The binder covers a largely hydrophobic patch where helices meet strands on a cyclic nucleotide-binding protein from a Rhodospirillaceae bacterium. A glutamate sits within the patch, and basic side chains line one edge.

Target sequence: MEVRKLAVGEVVFTEGDPADNAFILKSGKVKITVQVKDETPRTLLTVGPGSIFGEMALIDDGPRTASVVVLEESEAMVISQTEFEARLKKSDPVIGLLLKIYTDRLREQTAQLAGLLS

Starting binder, 67 residues: MSEDEEDDRELLELMIRAMKEEIEDADPEYREELEEFLEALEEGDDEDFMFLMALAFALYYRLIAGR

Backbone model:
Amino acid sequence: MEVRKLAVGEVVFTEGDPADNAFILKSGKVKITVQVKDETPRTLLTVGPGSIFGEMALIDDGPRTASVVVLEESEAMVISQTEFEARLKKSDPVIGLLLKIYTDRLREQTAQLAGLLS
Amino acid sequence: MSEDEEDDRELLELMIRAMKEEIEDADPEYREELEEFLEALEEGDDEDFMFLMALAFALYYRLIAGR
Repeated sequence: MEVRKLAVGEVVFTEGDPADNAFILKSGKVKITVQVKDETPRTLLTVGPGSIFGEMALIDDGPRTASVVVLEESEAMVISQTEFEARLKKSDPVIGLLLKIYTDRLREQTAQLAGLLS
Repeated sequence: MSEDEEDDRELLELMIRAMKEEIEDADPEYREELEEFLEALEEGDDEDFMFLMALAFALYYRLIAGR
């Protein structure tokens, strides 16, 4: 897997972008934000070492659900869609279904927060 | 053992450490369920299965945190 260095203040990806990779943070800290109607972007959570981000777009082939901004100088492992699909093919298909179910629910939660389903 | 296999093990160990920290921070009503995810992962003998279980944990944790 490729390692990518991330600088403080860097926008790793933006809500709505197409996606073909995900990231696992090896060191540092990033924040996950969403645009909420008539507000400044809201931080959903911060991500530290060992946590994944950007994975939902690989699971359901949808756009990025949030923006990611670097809070501390960081390093992240990059997971390509090809690598993700290879791992999924080797495993029990039930786990792939589980991932899609959770991803759908998270997209719905985020849309409700942003006011898209009001 | 190849360099790629060593990297995968280091990554899994980091993810497991993060899962343990997240469980400790979790709302007590969800803690038992989160521990079951970790137990299932640690009983696995397939690194791809373990990786996917860690991913499922991360998604579930975000679901309960967003309540």

Binder helix 3 makes most of the contacts, running from target Arg87 and Lys90, past Phe84 and Glu55, to Tyr102 and Gln109. Helix 1 lies against the strands around target Ile24 and Gly50. All structures here, and all effects on binding, are computed rather than measured. Each variant makes its swaps in the best design so far and is compared with it.

## Variant 1: position 49

Phe49 to Glu in the binder is expected to raise affinity for the target. Near the start of helix 3, the phenylalanine only grazes target Ile95. Glutamate rests against target Ser91 and Ile95 and hydrogen bonds to the backbone of Asp92. A polar group probably suits this loop better than an underused ring. The swap is kept.

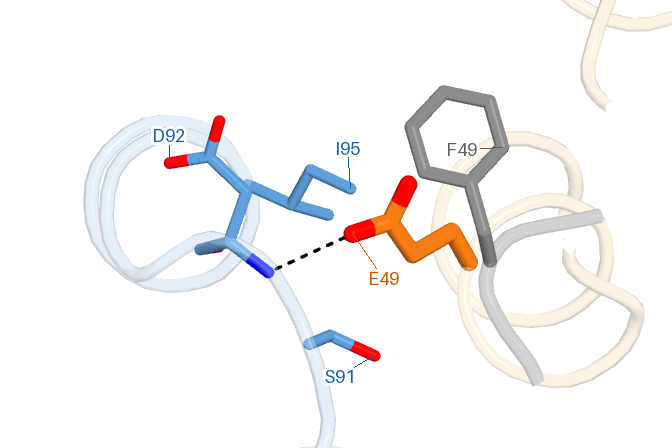
Phe49 to Glu beside target Ser91, Asp92 and Ile95, with the old side chain gray, the new one orange and target residues blue. Dashes in these pictures mark polar contacts in a single prediction; the description keeps to bonds found in a majority of the models.

## Variant 2: positions 48 and 52

The variant with Asp48 to Gln and Leu52 to Trp shows reduced predicted binding. Glutamine gives up the salt bridges to target Arg87 and Lys90. Tryptophan reaches more of the surface around target Phe84 and Leu88, but binder Glu49 loses its hydrogen bond. The large ring may crowd this end of helix 3, though either swap could be responsible. Both are dropped.

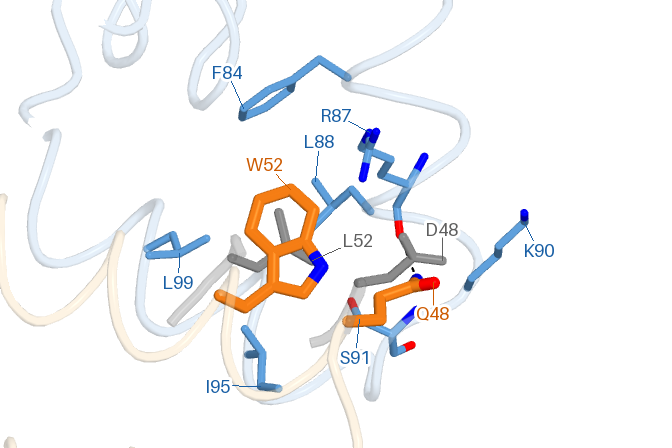
Leu52 to Trp and Asp48 to Gln near target Phe84, Arg87, Leu88 and Lys90.

## Variant 3: positions 55 and 58

Carrying Leu55 to Phe and Ala58 to Ser, the binder is predicted to bind better than the best design so far. Midway along helix 3, phenylalanine keeps leucine's contacts with target Ile52 and Phe84 and adds target Glu55 and Ile79. Serine sits more firmly against target Ile52 than alanine does. Fuller packing plausibly explains the gain, and the pair goes forward together.

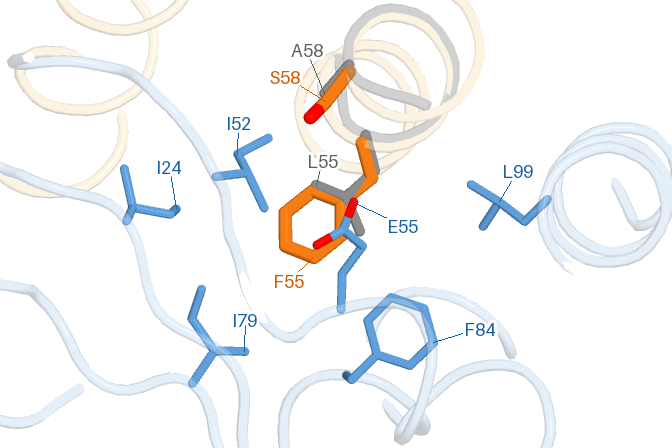
Leu55 to Phe and Ala58 to Ser near target Ile52, Glu55, Ile79 and Phe84.

## Variant 4: position 29

Glu29 to Gln is expected to leave affinity intact. Neither side chain makes a lasting target contact from this spot on helix 2, so the charge probably matters little. Binder Ala56 slips off target Tyr102 without evident cost. Glu29 stays.

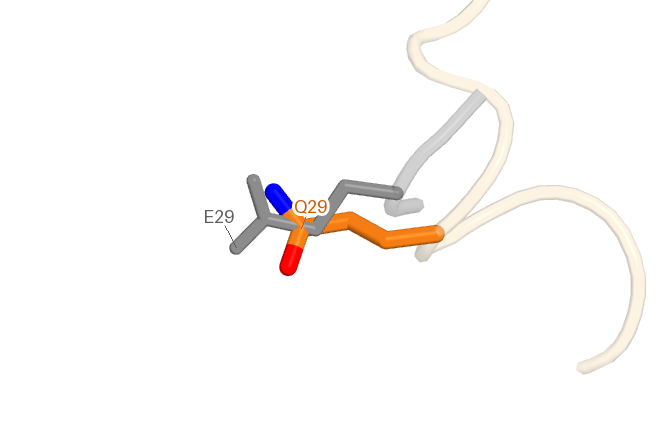
Glu29 to Gln, with no target residue near enough to draw.

## Variant 5: positions 51 and 56

The variant with Phe51 to Asn and Ala56 to Gly shows sharply reduced predicted binding. Beforehand, the phenylalanine lies against target Ile24, Ile79 and Arg87, and the alanine against target Leu98 and Tyr102. The variant cannot be placed reliably, so its contacts are unknown. Lost packing and a helix loosened by glycine are both plausible causes. Neither swap is kept.

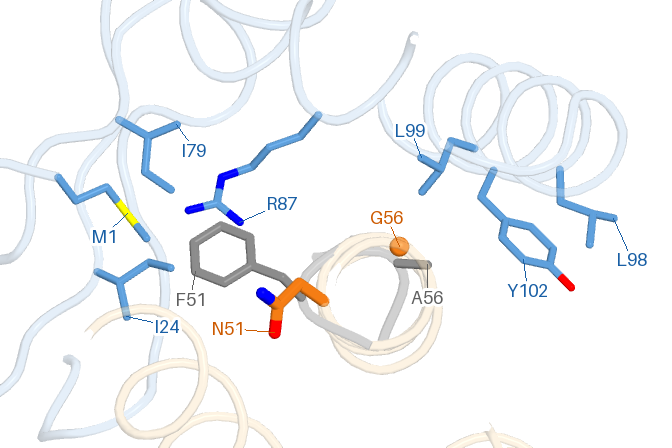
Phe51 to Asn and Ala56 to Gly with target Ile24, Ile79, Arg87 and Tyr102.

## Variant 6: positions 46 and 60

With Asp46 to Asn and Tyr60 to Phe, the binder is modelled to bind like the best design so far. Loop position 46, previously free, gains a hydrogen bond to the backbone of target Lys90, while binder Asp48 loses its salt bridge to that lysine, perhaps an even trade. Either ring at 60 meets target Tyr102. The pair is set aside.

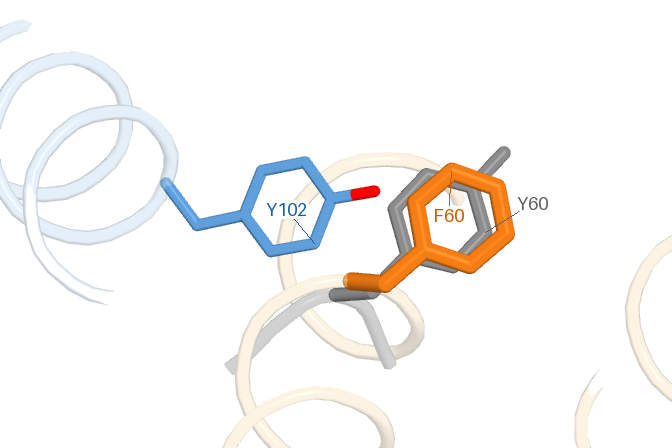
Tyr60 to Phe beside target Tyr102.

## Variant 7: positions 11 and 51

Leu11 to Glu with Phe51 to Ser is expected to preserve affinity. On helix 1, glutamate loses leucine's contact with target Met1 and forms a salt bridge with Arg87, though it also approaches the like charge of target Glu83. Serine replaces the ring's packing with a hydrogen bond to that same arginine. New polar contacts may offset the lost hydrophobic ones. Neither swap is adopted.

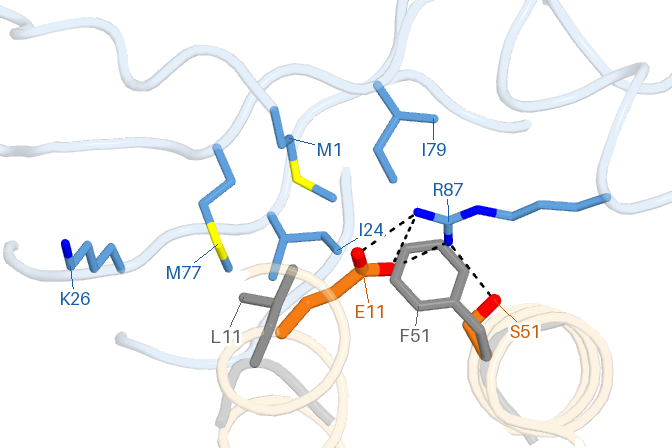
Leu11 to Glu and Phe51 to Ser near target Met1, Ile24, Met77 and Arg87.

## Variant 8: positions 51 and 55

The variant with Phe51 to Asp and Phe55 to Tyr shows much weaker computed binding and is discarded. The original rings cover target Ile24, Ile52, Ile79 and Phe84. A carboxylate and a hydroxyl would be costly to bury there, but with no trustworthy model of this complex, that remains an inference.

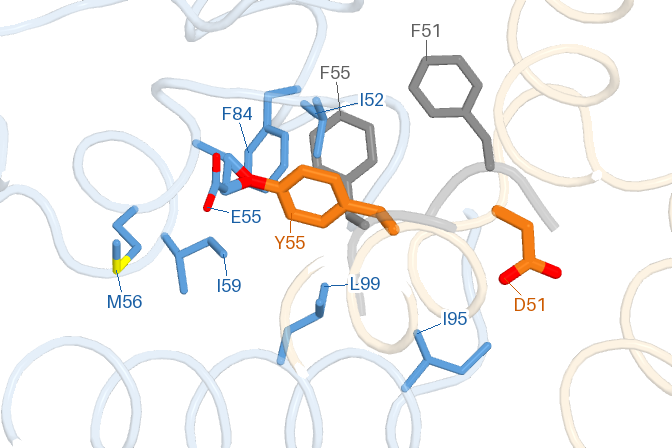
Phe55 to Tyr and Phe51 to Asp with target Ile52, Glu55, Met56 and Phe84.

## Variant 9: positions 49 and 51

Carrying Glu49 to Lys and Phe51 to Lys, the binder is predicted to bind far worse than the best design so far. No dependable bound arrangement emerges. The swaps remove the glutamate that bonds to target Asp92 and put a positive charge where the ring meets target Arg87, and either could hurt. Both are rejected.

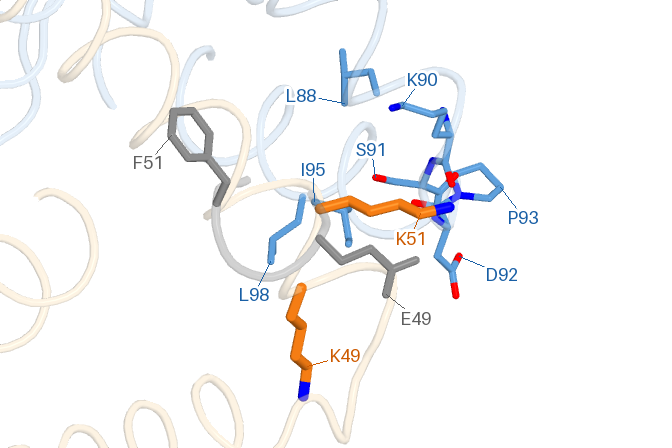
Phe51 to Lys and Glu49 to Lys laid onto the earlier design's pose, with target Leu88, Lys90, Asp92 and Ile95.

## Variant 10: position 45

Asp45 to Lys is expected to leave affinity as it is. Neither residue engages the target steadily from the loop before helix 3, which probably explains why a charge reversal is tolerated. Asp45 stays.

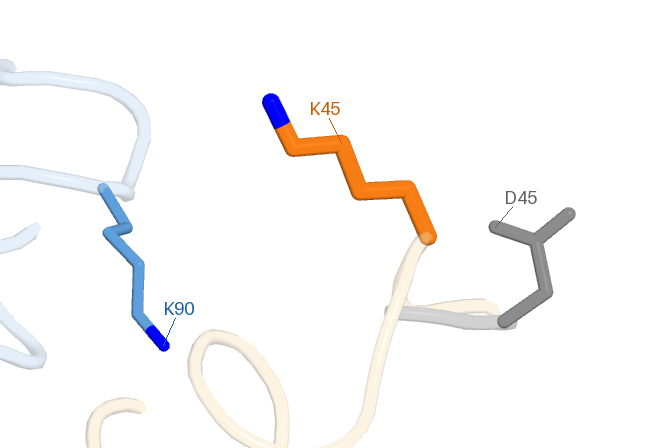
Asp45 to Lys near target Lys90.

## Variant 11: position 48

The Asp48 to Tyr variant shows reduced predicted binding. Tyrosine touches target Arg87 and Lys90 but cannot form aspartate's salt bridges. Farther along, binder Met53 loses target Ile95, and binder Ser58 loses target Ile52. The cost could come from the missing charge or from bulk shifting the helix. The swap is dropped.

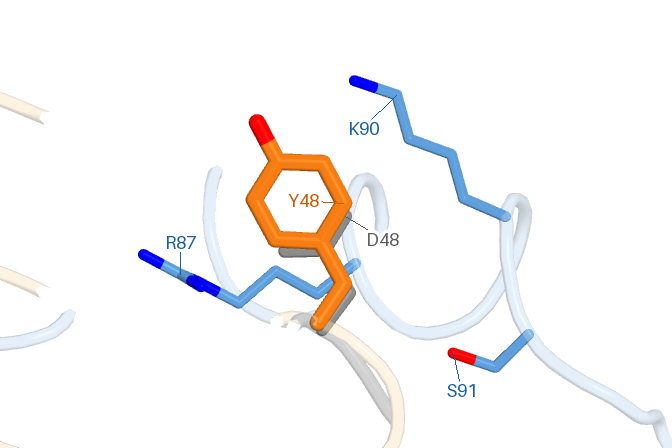
Asp48 to Tyr beside target Arg87, Lys90 and Ser91.

## Variant 12: positions 11 and 52

With Leu11 to Tyr and Leu52 to Gln, predicted binding matches the best design so far. Tyrosine adds contact with target Lys26 and a hydrogen bond to the backbone of Met77. Glutamine stays against target Phe84, Arg87 and Leu88 but lets go of Ile95. Gains and losses may cancel, and neither swap is kept.

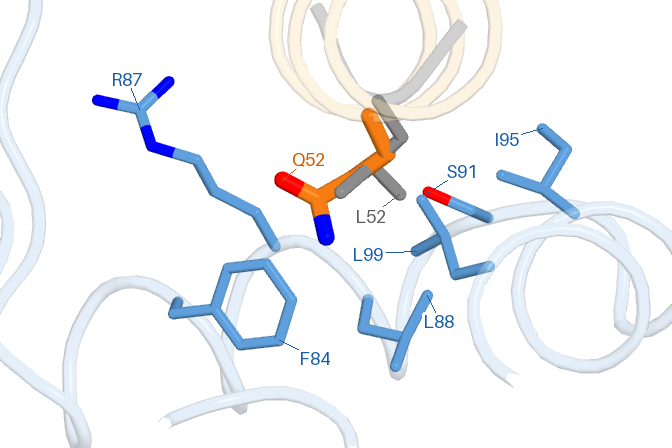
Leu52 to Gln near target Phe84, Arg87, Leu88 and Ile95.

## Variant 13: positions 18 and 52

Ala18 to Asn with Leu52 to Ile is expected to raise affinity. On helix 1, asparagine sits against target Gly50, as alanine does. Isoleucine keeps all of leucine's partners, including target Ile95, and adds Ser91. A differently branched hydrophobe may fit better, but these small contact changes do not show which swap helps. Both go forward.

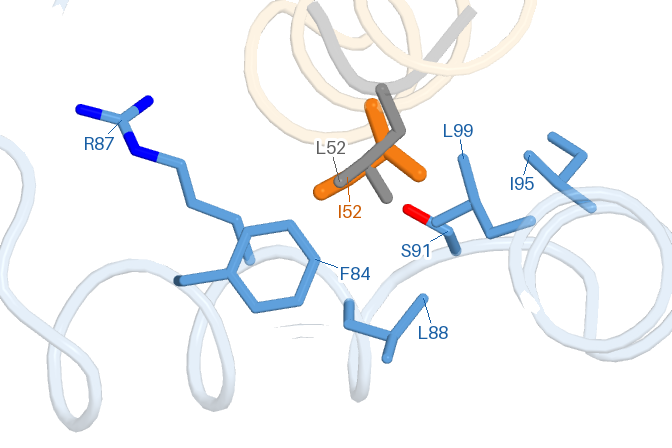
Leu52 to Ile near target Phe84, Leu88, Ser91 and Ile95.

## Variant 14: positions 7 and 61

The variant with Asp7 to Glu and Tyr61 to Trp shows improved predicted binding. Neither original residue has a stable target contact. The longer glutamate reaches target Met77 from helix 1, while tryptophan just brushes target Leu45, which neighbouring binder Arg62 now lies against. Extra reach at the margins may be the benefit. Both swaps are kept.

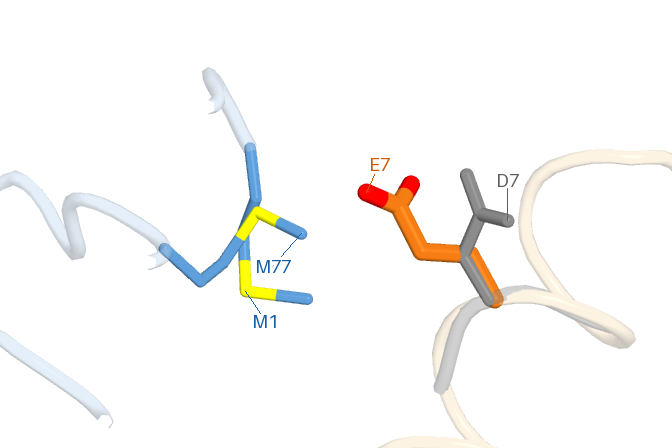
Asp7 to Glu beside target Met1 and Met77.

## Variant 15: positions 15, 22, 62 and 66

Carrying Met15 to Leu, Glu22 to Gln, Arg62 to Lys and Gly66 to Leu, the binder is predicted to bind better than the best design so far. At the end of helix 3, glycine hardly reaches target Gln109, whereas leucine covers target Leu44, Leu45 and Leu113 and hydrogen bonds to Gln109 through its backbone. Lysine retains arginine's salt bridge to target Glu55 and adds a hydrogen bond to the backbone of target Ile52.

On helix 1, Leu15 keeps target Ile24 and Ile52 but leaves Gly50, whose backbone now bonds to binder Asn18. Position 22 still only skims target Ser51. Covering the leucine cluster is an appealing explanation, although no swap is tested alone. All four are carried forward.

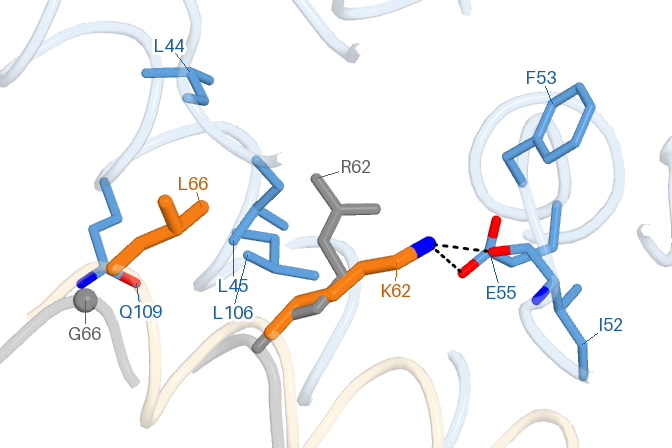
Arg62 to Lys and Gly66 to Leu near target Leu44, Leu45, Ile52, Glu55 and Gln109.

## Variant 16: positions 48 and 60

Asp48 to Ser with Tyr60 to Phe is expected to leave affinity intact. Serine touches target Arg87 and Lys90 without the salt bridges, and phenylalanine keeps the contact with target Tyr102. This suggests that tyrosine's trouble at 48 is more about bulk than charge, though the surrounding design now differs. Neither swap is adopted.

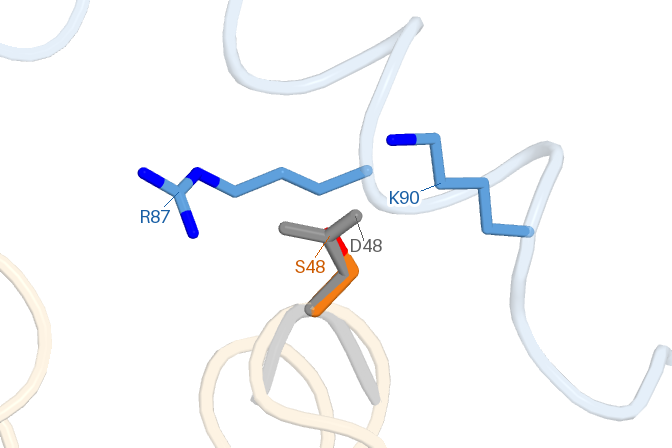
Asp48 to Ser beside target Arg87 and Lys90.

## Variant 17: position 63

The Leu63 to Ile variant shows unchanged predicted binding. Late in helix 3, both isomers lie against target Tyr102, Arg105 and Leu106 and make a backbone hydrogen bond to Gln109. This site seems indifferent to branching, and Leu63 stays.

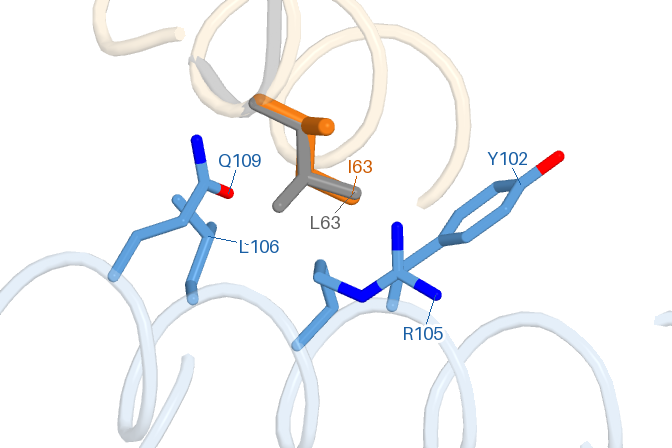
Leu63 to Ile near target Tyr102, Arg105, Leu106 and Gln109.

## Variant 18: positions 48 and 63

With Asp48 to Ser and Leu63 to Ile, the binder is modelled to bind like the best design so far. Isoleucine again reproduces leucine's contacts. Since that swap is neutral alone, losing the salt bridges to target Arg87 and Lys90 appears to cost little. The pair is not kept.

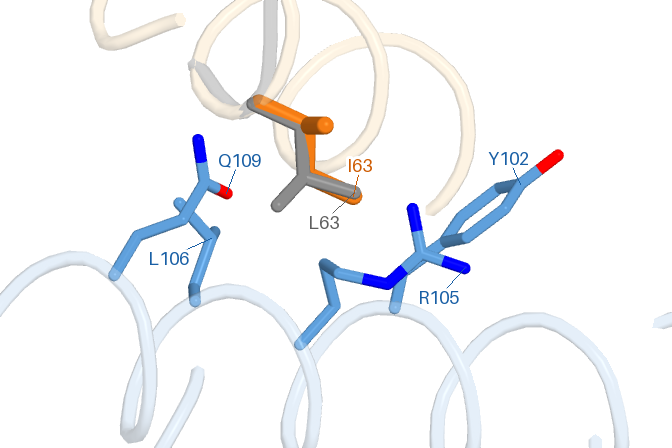
Leu63 to Ile in this pairing, with target Tyr102, Arg105, Leu106 and Gln109.

## Variant 19: positions 48 and 67

Asp48 to Ser with Arg67 to Gln is expected to preserve affinity. Serine again keeps the packing and forfeits the salt bridges, while the binder's terminal residue only grazes target Gln109 in either form. Neither swap is taken up.

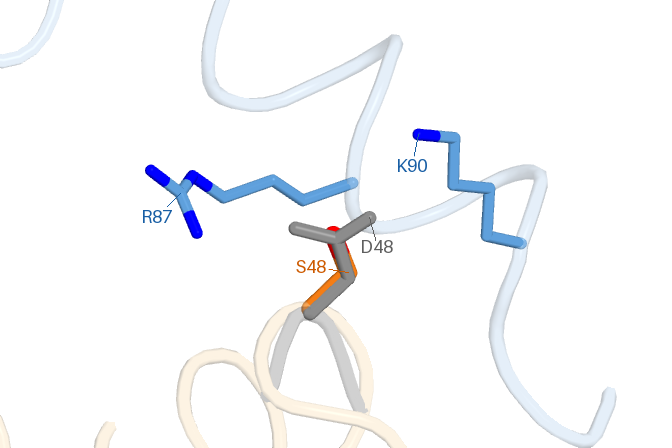
Asp48 to Ser with target Arg87 and Lys90.

## What the target wants

The best design overall is variant 15, predicted to bind far better than the start, with a confidently modelled interface.

Final sequence: MSEDEEEDRELLELLIRNMKEQIEDADPEYREELEEFLEALEEGDDEDEMFIMAFAFSLYWKLIALR

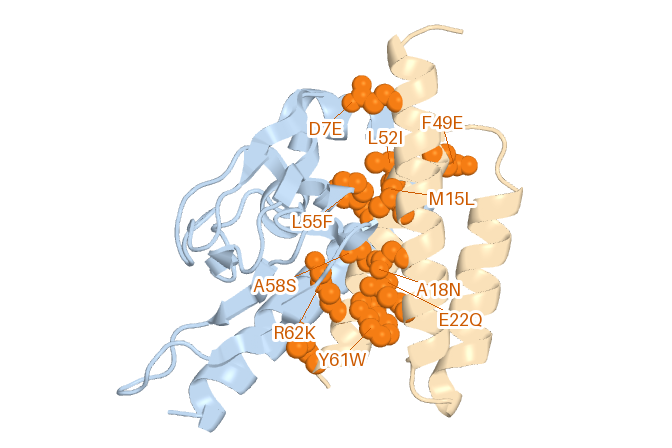
The whole final complex, with the target pale blue, the binder pale orange and side chains that differ from the start as orange spheres.

The predictions favor a hydrophobic face on binder helix 3. Its Phe51, Ile52 and Phe55 cover the region around target Phe84 and Arg87, its Leu59, Tyr60 and Leu63 meet target Tyr102, and its Leu66 reaches target Leu44, Leu45 and Leu113. On helix 1, leucines at 11, 14 and 15 cover the strands, flanked by Glu7 and Asn18.

Polar residues are favored where they have partners: binder Glu49 at the backbone of target Asp92, and a basic residue at 62 against target Glu55. Only Glu49 is shown to help by itself, since the other gains come in groups. Binder positions 29, 45 and 67 tolerate the swaps tried, 60 accepts phenylalanine, 63 accepts isoleucine, and 48 seems to need small size more than charge.

The predictions disfavor tyrosine at binder position 48, and glutamine there combined with tryptophan at 52. Replacing Phe51 with a polar residue is risky: all three of the largest predicted losses include such a swap, though always with another, and serine paired with Glu11 is tolerated.